Biochemist: This site mixes greasy helical surface with charges of both signs, so a binder has to bury one without stranding the other. The target is the omega subunit of DNA-directed RNA polymerase from Verrucomicrobiota.

Target sequence: MRDDYLKEAQKVITDPNLLINVVSRRVKQLRRGHRPLVESLEKLAPEDIALREIIEGKITYEVAA

Starting minibinder: SDPEDPAILALKINFIRYAQAKDKEKPSVVRQNESALNKLKALGMSKEEIVALVEEIAEEYIEMLKERQDPKAEEKIKKVKELLKILKKYIAQ

A model of the two together, with the target as the first chain:
């Protein structure tokens, strides 16, 4: 898990428990073959894809609920 | 609930937070990690499985810090190893 991505994602979702639940739910979706909503030149772990999706405003906690 | 999901992510996040924490913030991060470990234990994970998990989490973060040449890697790695010792002692109780 990239600590620079975590830092930026926490500015968007400031509640730590909510952030954990959003990332966890999105990681499960990605592991089931759901399409990433961000592009990366690097191969990213599912947690880092989810953090990037939060940073870029592609997902929110309302969608995960 | 799935033992891989919120508790495991909480452990990963809190290793990062501990590596960046000021001394006065460390006790709170430790308690959050202990809470996550208790949830994994309640879900039926053995002490040996939980130790292997926290060792893997710590090692993966250390490898990421080295691979990305983090300018504070040595300081962060020292704090990661400190937290790992604290958690292993907690698990052994």

Structural biologist: The structures and every shift in binding come from computation, not measurement.

Biochemist: What does the first step, P6->V in binder helix 1, do?

Structural biologist: It is predicted to stabilize the complex and becomes the current lead. Proline only grazes target I20, N21 and S24, whereas valine rests against I20. That hydrophobic contact may help offset the loss of binder E4's salt bridge to target R31.

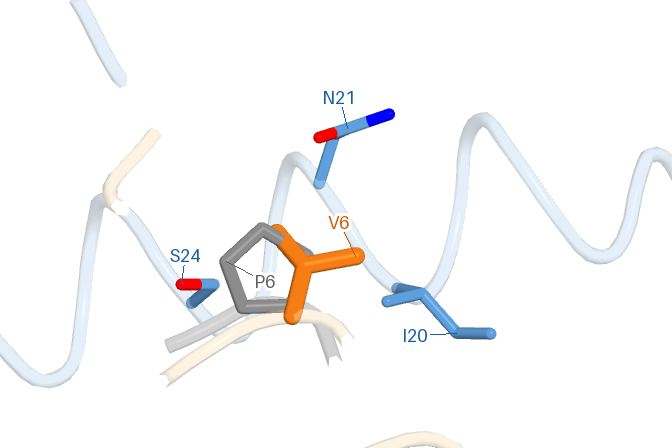
P6->V beside target I20, N21 and S24, with the old side chain gray, the new one orange and target residues blue. Throughout, dashed lines are the polar contacts of just the one model drawn; the text counts only contacts that most of the models share.

Biochemist: And D5->L next door?

Structural biologist: Predicted binding is stronger, so it carries forward too. Aspartate hardly reaches target S24, while leucine lies against S24 and V27, a surface that probably suits a nonpolar group better than a carboxylate.

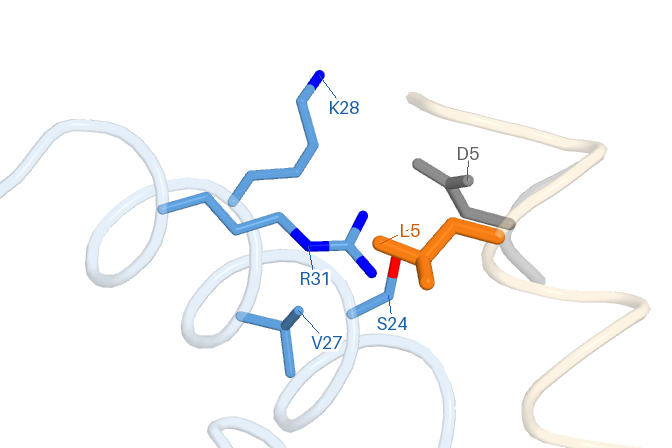
D5->L with target S24, V27, K28 and R31.

Biochemist: What about M64->Y in helix 3?

Structural biologist: This replacement is predicted to destabilize the complex. Tyrosine keeps the contact with target R2 and adds a hydrogen bond to D3, but binder V6 loses target I20 and binder K12 loses target M1. The ring may shift how helix 1 sits.

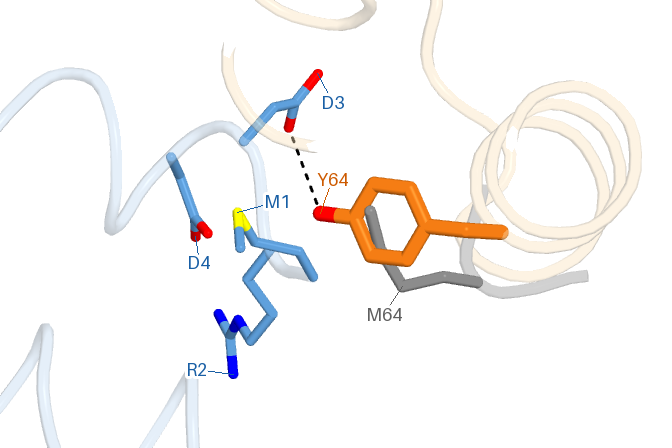
M64->Y with target M1, R2, D3 and D4.

Biochemist: How does L9->A in helix 1 fare?

Structural biologist: Predicted binding is about the same, so leucine stays. Alanine keeps target S24 but gives up V23. Nearby gains and losses may cancel: binder A10 meets target I20, while binder L5 leaves target S24 and V27.

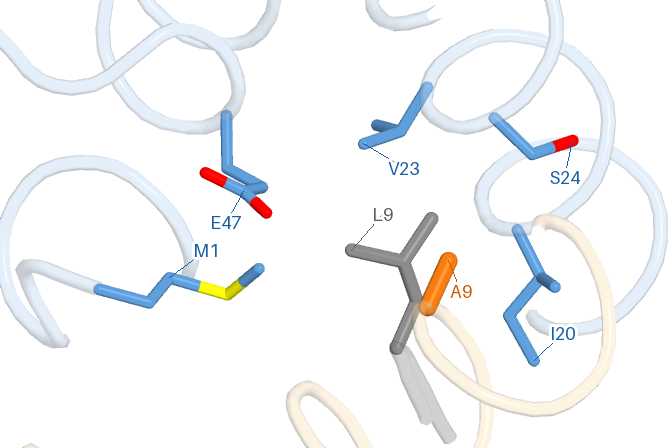
L9->A with target I20, V23 and S24.

Biochemist: And K24->E in binder helix 2?

Structural biologist: It leaves predicted binding essentially unchanged and is not kept. Neither side chain steadily touches the target, which probably explains why reversing the charge matters little.

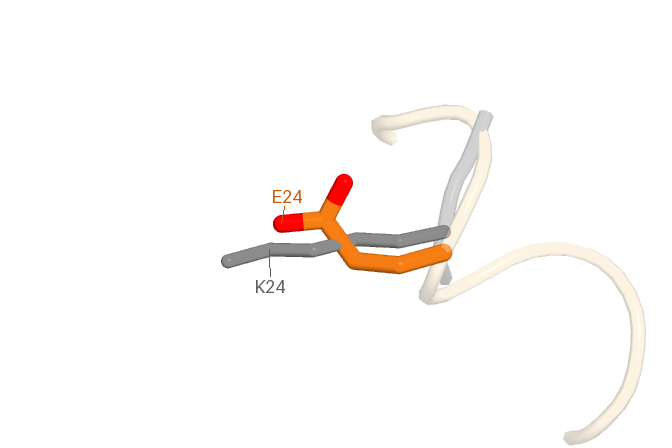
K24->E, with no target residue close enough to draw.

Biochemist: What about A10->S/R68->E, in helices 1 and 3?

Structural biologist: Predicted binding is far weaker. Serine, like alanine, only brushes target I20. Glutamate forms a salt bridge with target R2, but arginine's bridges to target D4 and E42 disappear. That may be a poor trade, though this step cannot separate the two replacements.

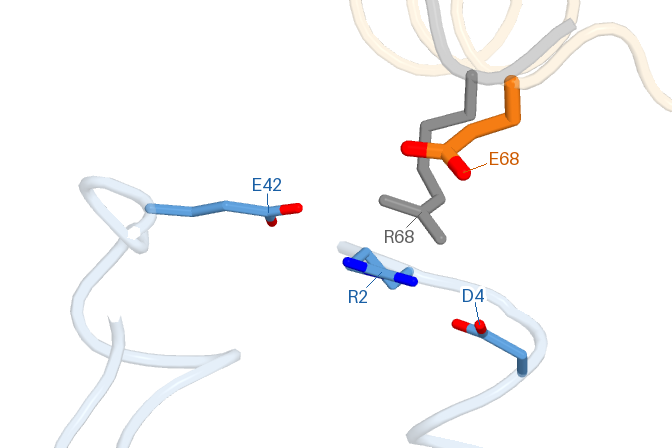
R68->E with target R2, D4 and E42.

Biochemist: And L5->R/R68->F?

Structural biologist: The pair is predicted to destabilize the complex greatly. It removes the leucine lying on target S24 and V27 and the arginine paired with target D4 and E42. No reliable bound arrangement emerges, so the new contacts are unknown.

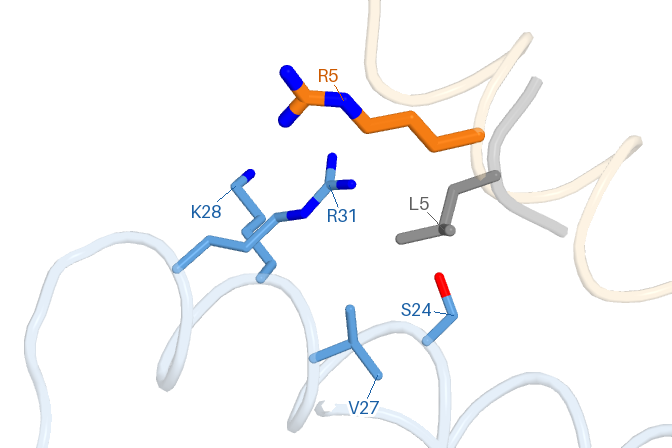
L5->R with target S24, V27, K28 and R31.

Biochemist: What does I57->V in helix 3 do?

Structural biologist: Predicted binding holds level, and the current lead stands. Neither residue has a lasting target contact, so the lost methyl group seems unimportant.

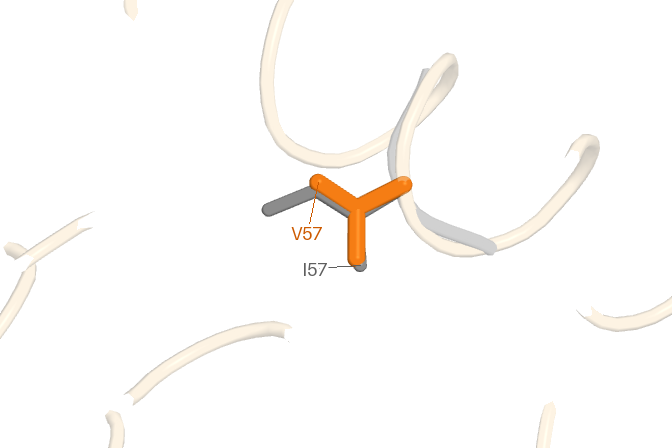
I57->V, with no target residue in range.

Biochemist: And V54->A in the same helix?

Structural biologist: Again predicted binding is about the same, and valine stays. Neither side chain engages the target consistently.

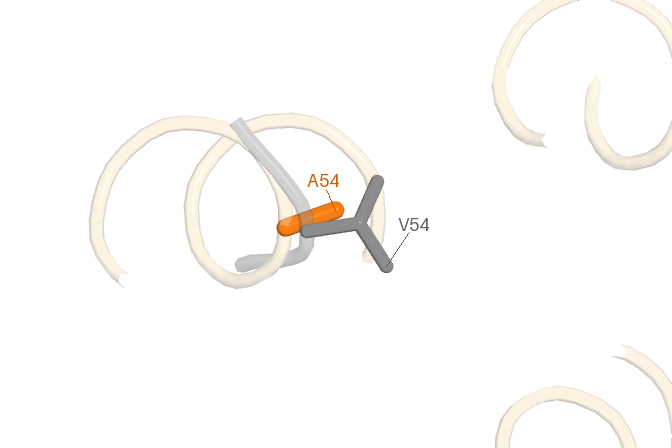
V54->A, with no target residue nearby.

Biochemist: How about K12->R in helix 1?

Structural biologist: Predicted binding is weaker. Lysine lies against target M1 and forms a salt bridge with E47. Arginine keeps the bridge but loses M1 and approaches target R31, where like charges probably repel.

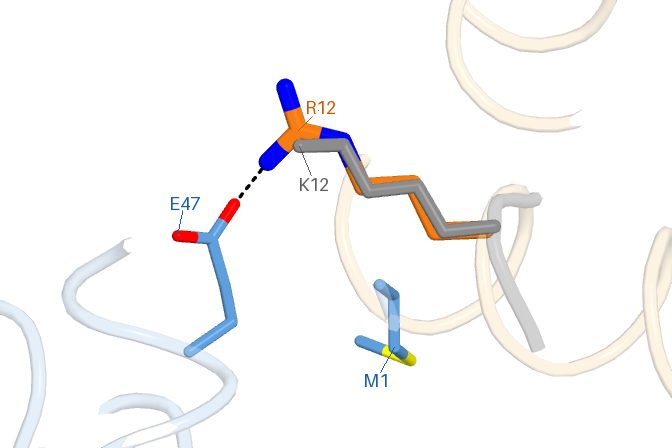
K12->R with target M1 and E47.

Biochemist: And L9->I/I16->K, along that helix?

Structural biologist: Together they are predicted to destabilize the complex. Binder I9 retains target V23 and S24 and adds E47. Binder K16 still touches target M1 and L6, now hydrogen bonding to the M1 backbone and pairing with D3. Stripping water from lysine may cost more than those bonds repay, but contacts also shift elsewhere, and neither replacement is isolated.

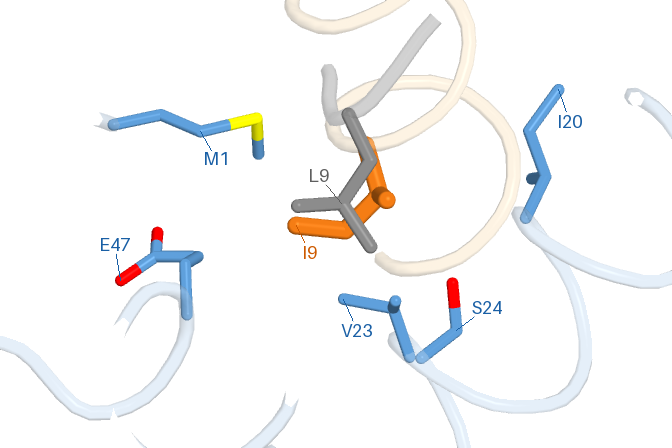
L9->I with target V23, S24 and E47.

Biochemist: What happens with K12->W?

Structural biologist: Predicted binding is much weaker, and the binder cannot be placed with confidence. Tryptophan cannot reproduce lysine's salt bridge to target E47, and it may be too bulky beside M1.

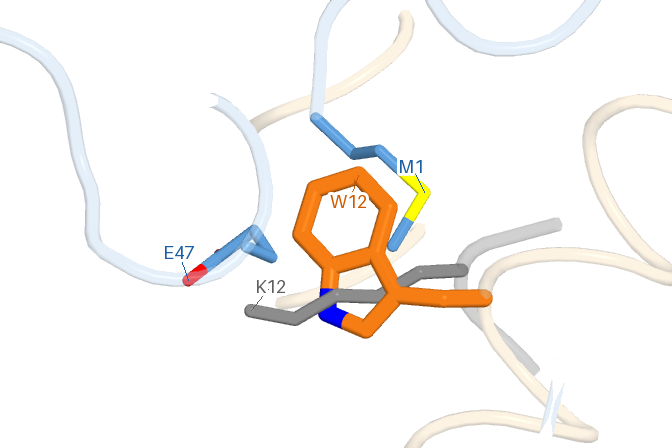
K12->W with target M1 and E47.

Biochemist: And R68->N?

Structural biologist: It is predicted to destabilize the complex. The short, neutral asparagine only skims target R2 and loses the bridges to D4 and E42. Arginine's reach to those acids apparently outweighs its closeness to a like charge, consistent with both earlier steps that remove it.

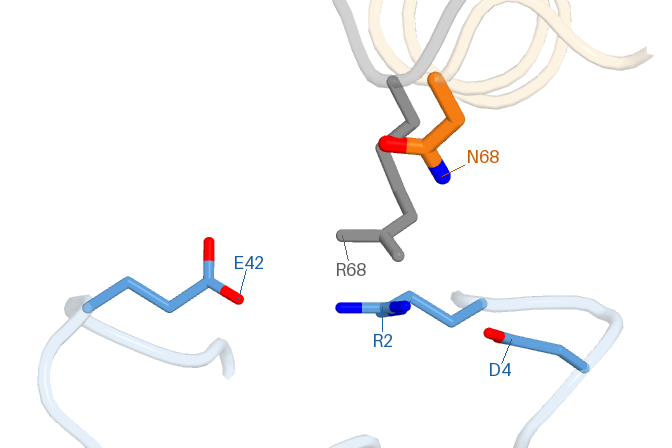
R68->N with target R2, D4 and E42.

Biochemist: What about L9->A/Q32->M, in helices 1 and 2?

Structural biologist: Predicted binding is stronger, and both enter the current lead. Glutamine has no steady partner, whereas methionine settles against the nonpolar ring of target P16. Alanine again keeps target S24 and loses V23. Since L9->A alone changes little, methionine probably supplies the gain, at least alongside alanine.

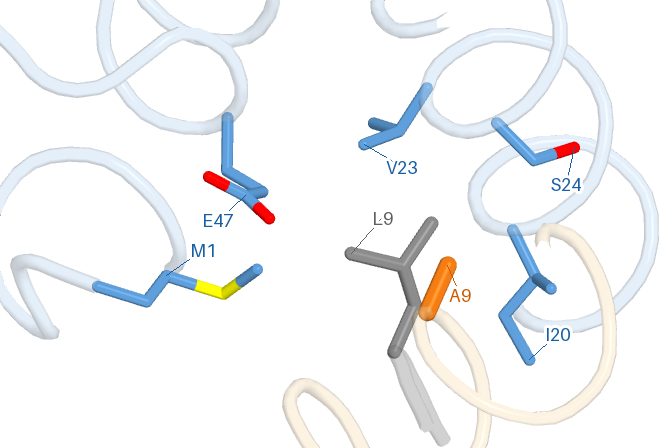
L9->A with target I20, V23 and S24.

Biochemist: And M32->F?

Structural biologist: That makes predicted binding weaker. Phenylalanine loses target P16 and merely grazes N17. A rigid ring may be unable to follow methionine's flexible path.

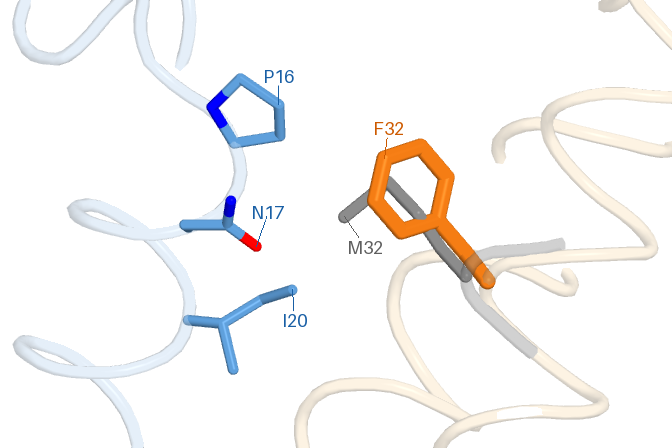
M32->F with target P16, N17 and I20.

Biochemist: How does I13->L in helix 1 fare?

Structural biologist: It is predicted to destabilize the complex. Isoleucine nestles among target M1, L6, I20 and V23, and leucine exchanges V23 for L19. As the two are isomers, shape probably matters here beyond greasiness.

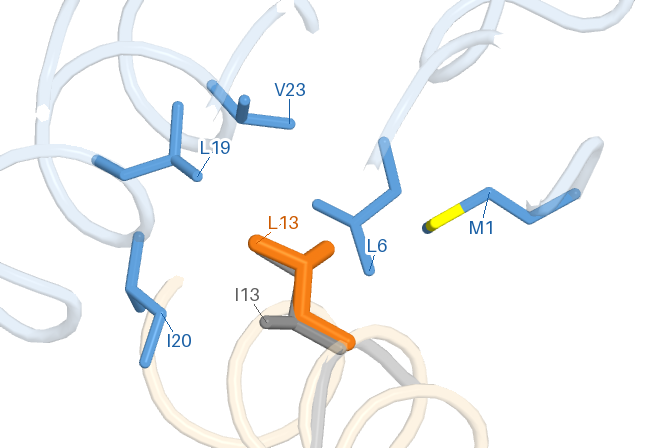
I13->L with target M1, L6, L19, I20 and V23.

Biochemist: And I13->M/M32->I?

Structural biologist: Predicted binding is far weaker. Binder M13 keeps isoleucine's partners and adds target L19, but binder positions 32 and 17 lose target P16, and binder V6 and A9 leave target S24. Those losses may explain the drop, which cannot be assigned to either replacement alone.

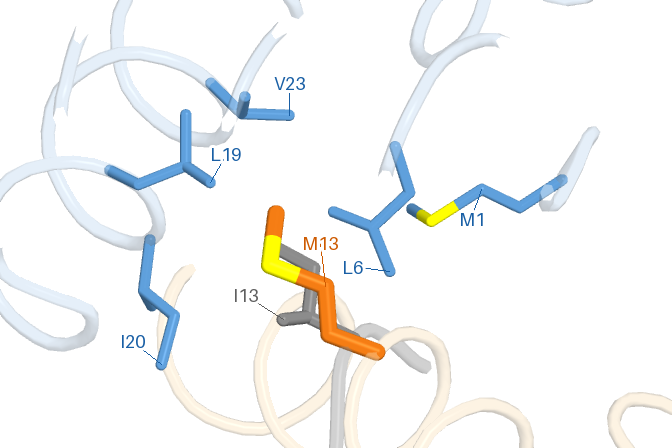
I13->M with target M1, L6, L19, I20 and V23.

Biochemist: What about Q20->K in binder helix 1?

Structural biologist: It is predicted to destabilize the complex severely. Glutamine lightly touches target D3 and Q10, and lysine just as lightly touches D3 and K7, which explains little. Elsewhere, binder R17 and M32 lose target P16 and binder M64 loses target D3, suggesting a wider shift.

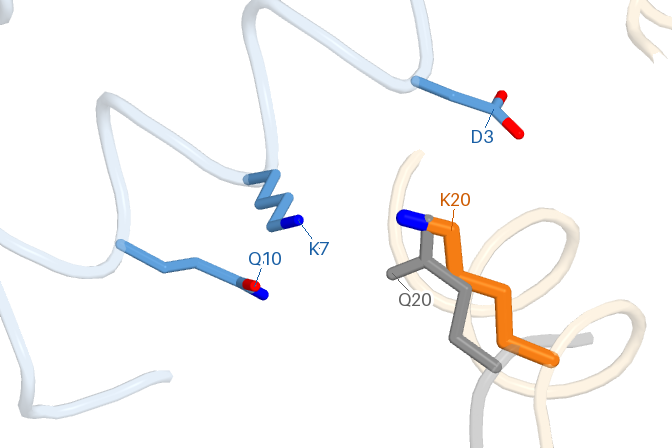
Q20->K with target D3, K7 and Q10.

Biochemist: Which design comes out best overall?

Structural biologist: The one carrying D5->L/P6->V/L9->A/Q32->M. Its predicted binding is far stronger than the starting design's, and its interface is modelled with confidence.

Its sequence: SDPELVAIAALKINFIRYAQAKDKEKPSVVRMNESALNKLKALGMSKEEIVALVEEIAEEYIEMLKERQDPKAEEKIKKVKELLKILKKYIAQ

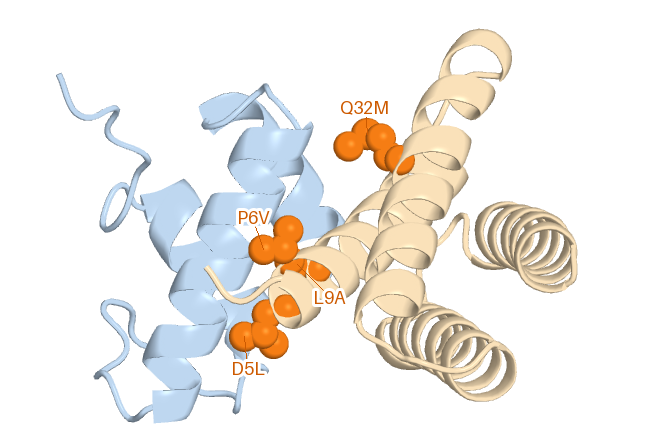
The whole final complex, with the target pale blue, the binder pale orange and side chains that differ from the start as orange spheres.

Biochemist: So what does this target want from a binder?

Structural biologist: The predictions favor a largely nonpolar face on helix 1. Binder I13 fits among target M1, L6, I20 and V23, with binder I16 alongside. Leucine at 5 and valine at 6 are preferred to the starting residues, and end up against target K28 and S24 respectively, while position 9 tolerates alanine. From helix 2, a flexible methionine at 32 reaches target P16.

Around that core, they favor lysine at 12 for target E47 and M1, and arginine at 68 for target E42. Binder Y61 and K76 give target D3 a hydrogen bond and a salt bridge, though no step tests them.

They disfavor aromatic rings at binder positions 12, 32 and 64, lysine at 20, and giving up arginine at 68. Even the conservative K12->R and I13->L weaken predicted binding, so a side chain seems to need a matching shape as well as matching chemistry.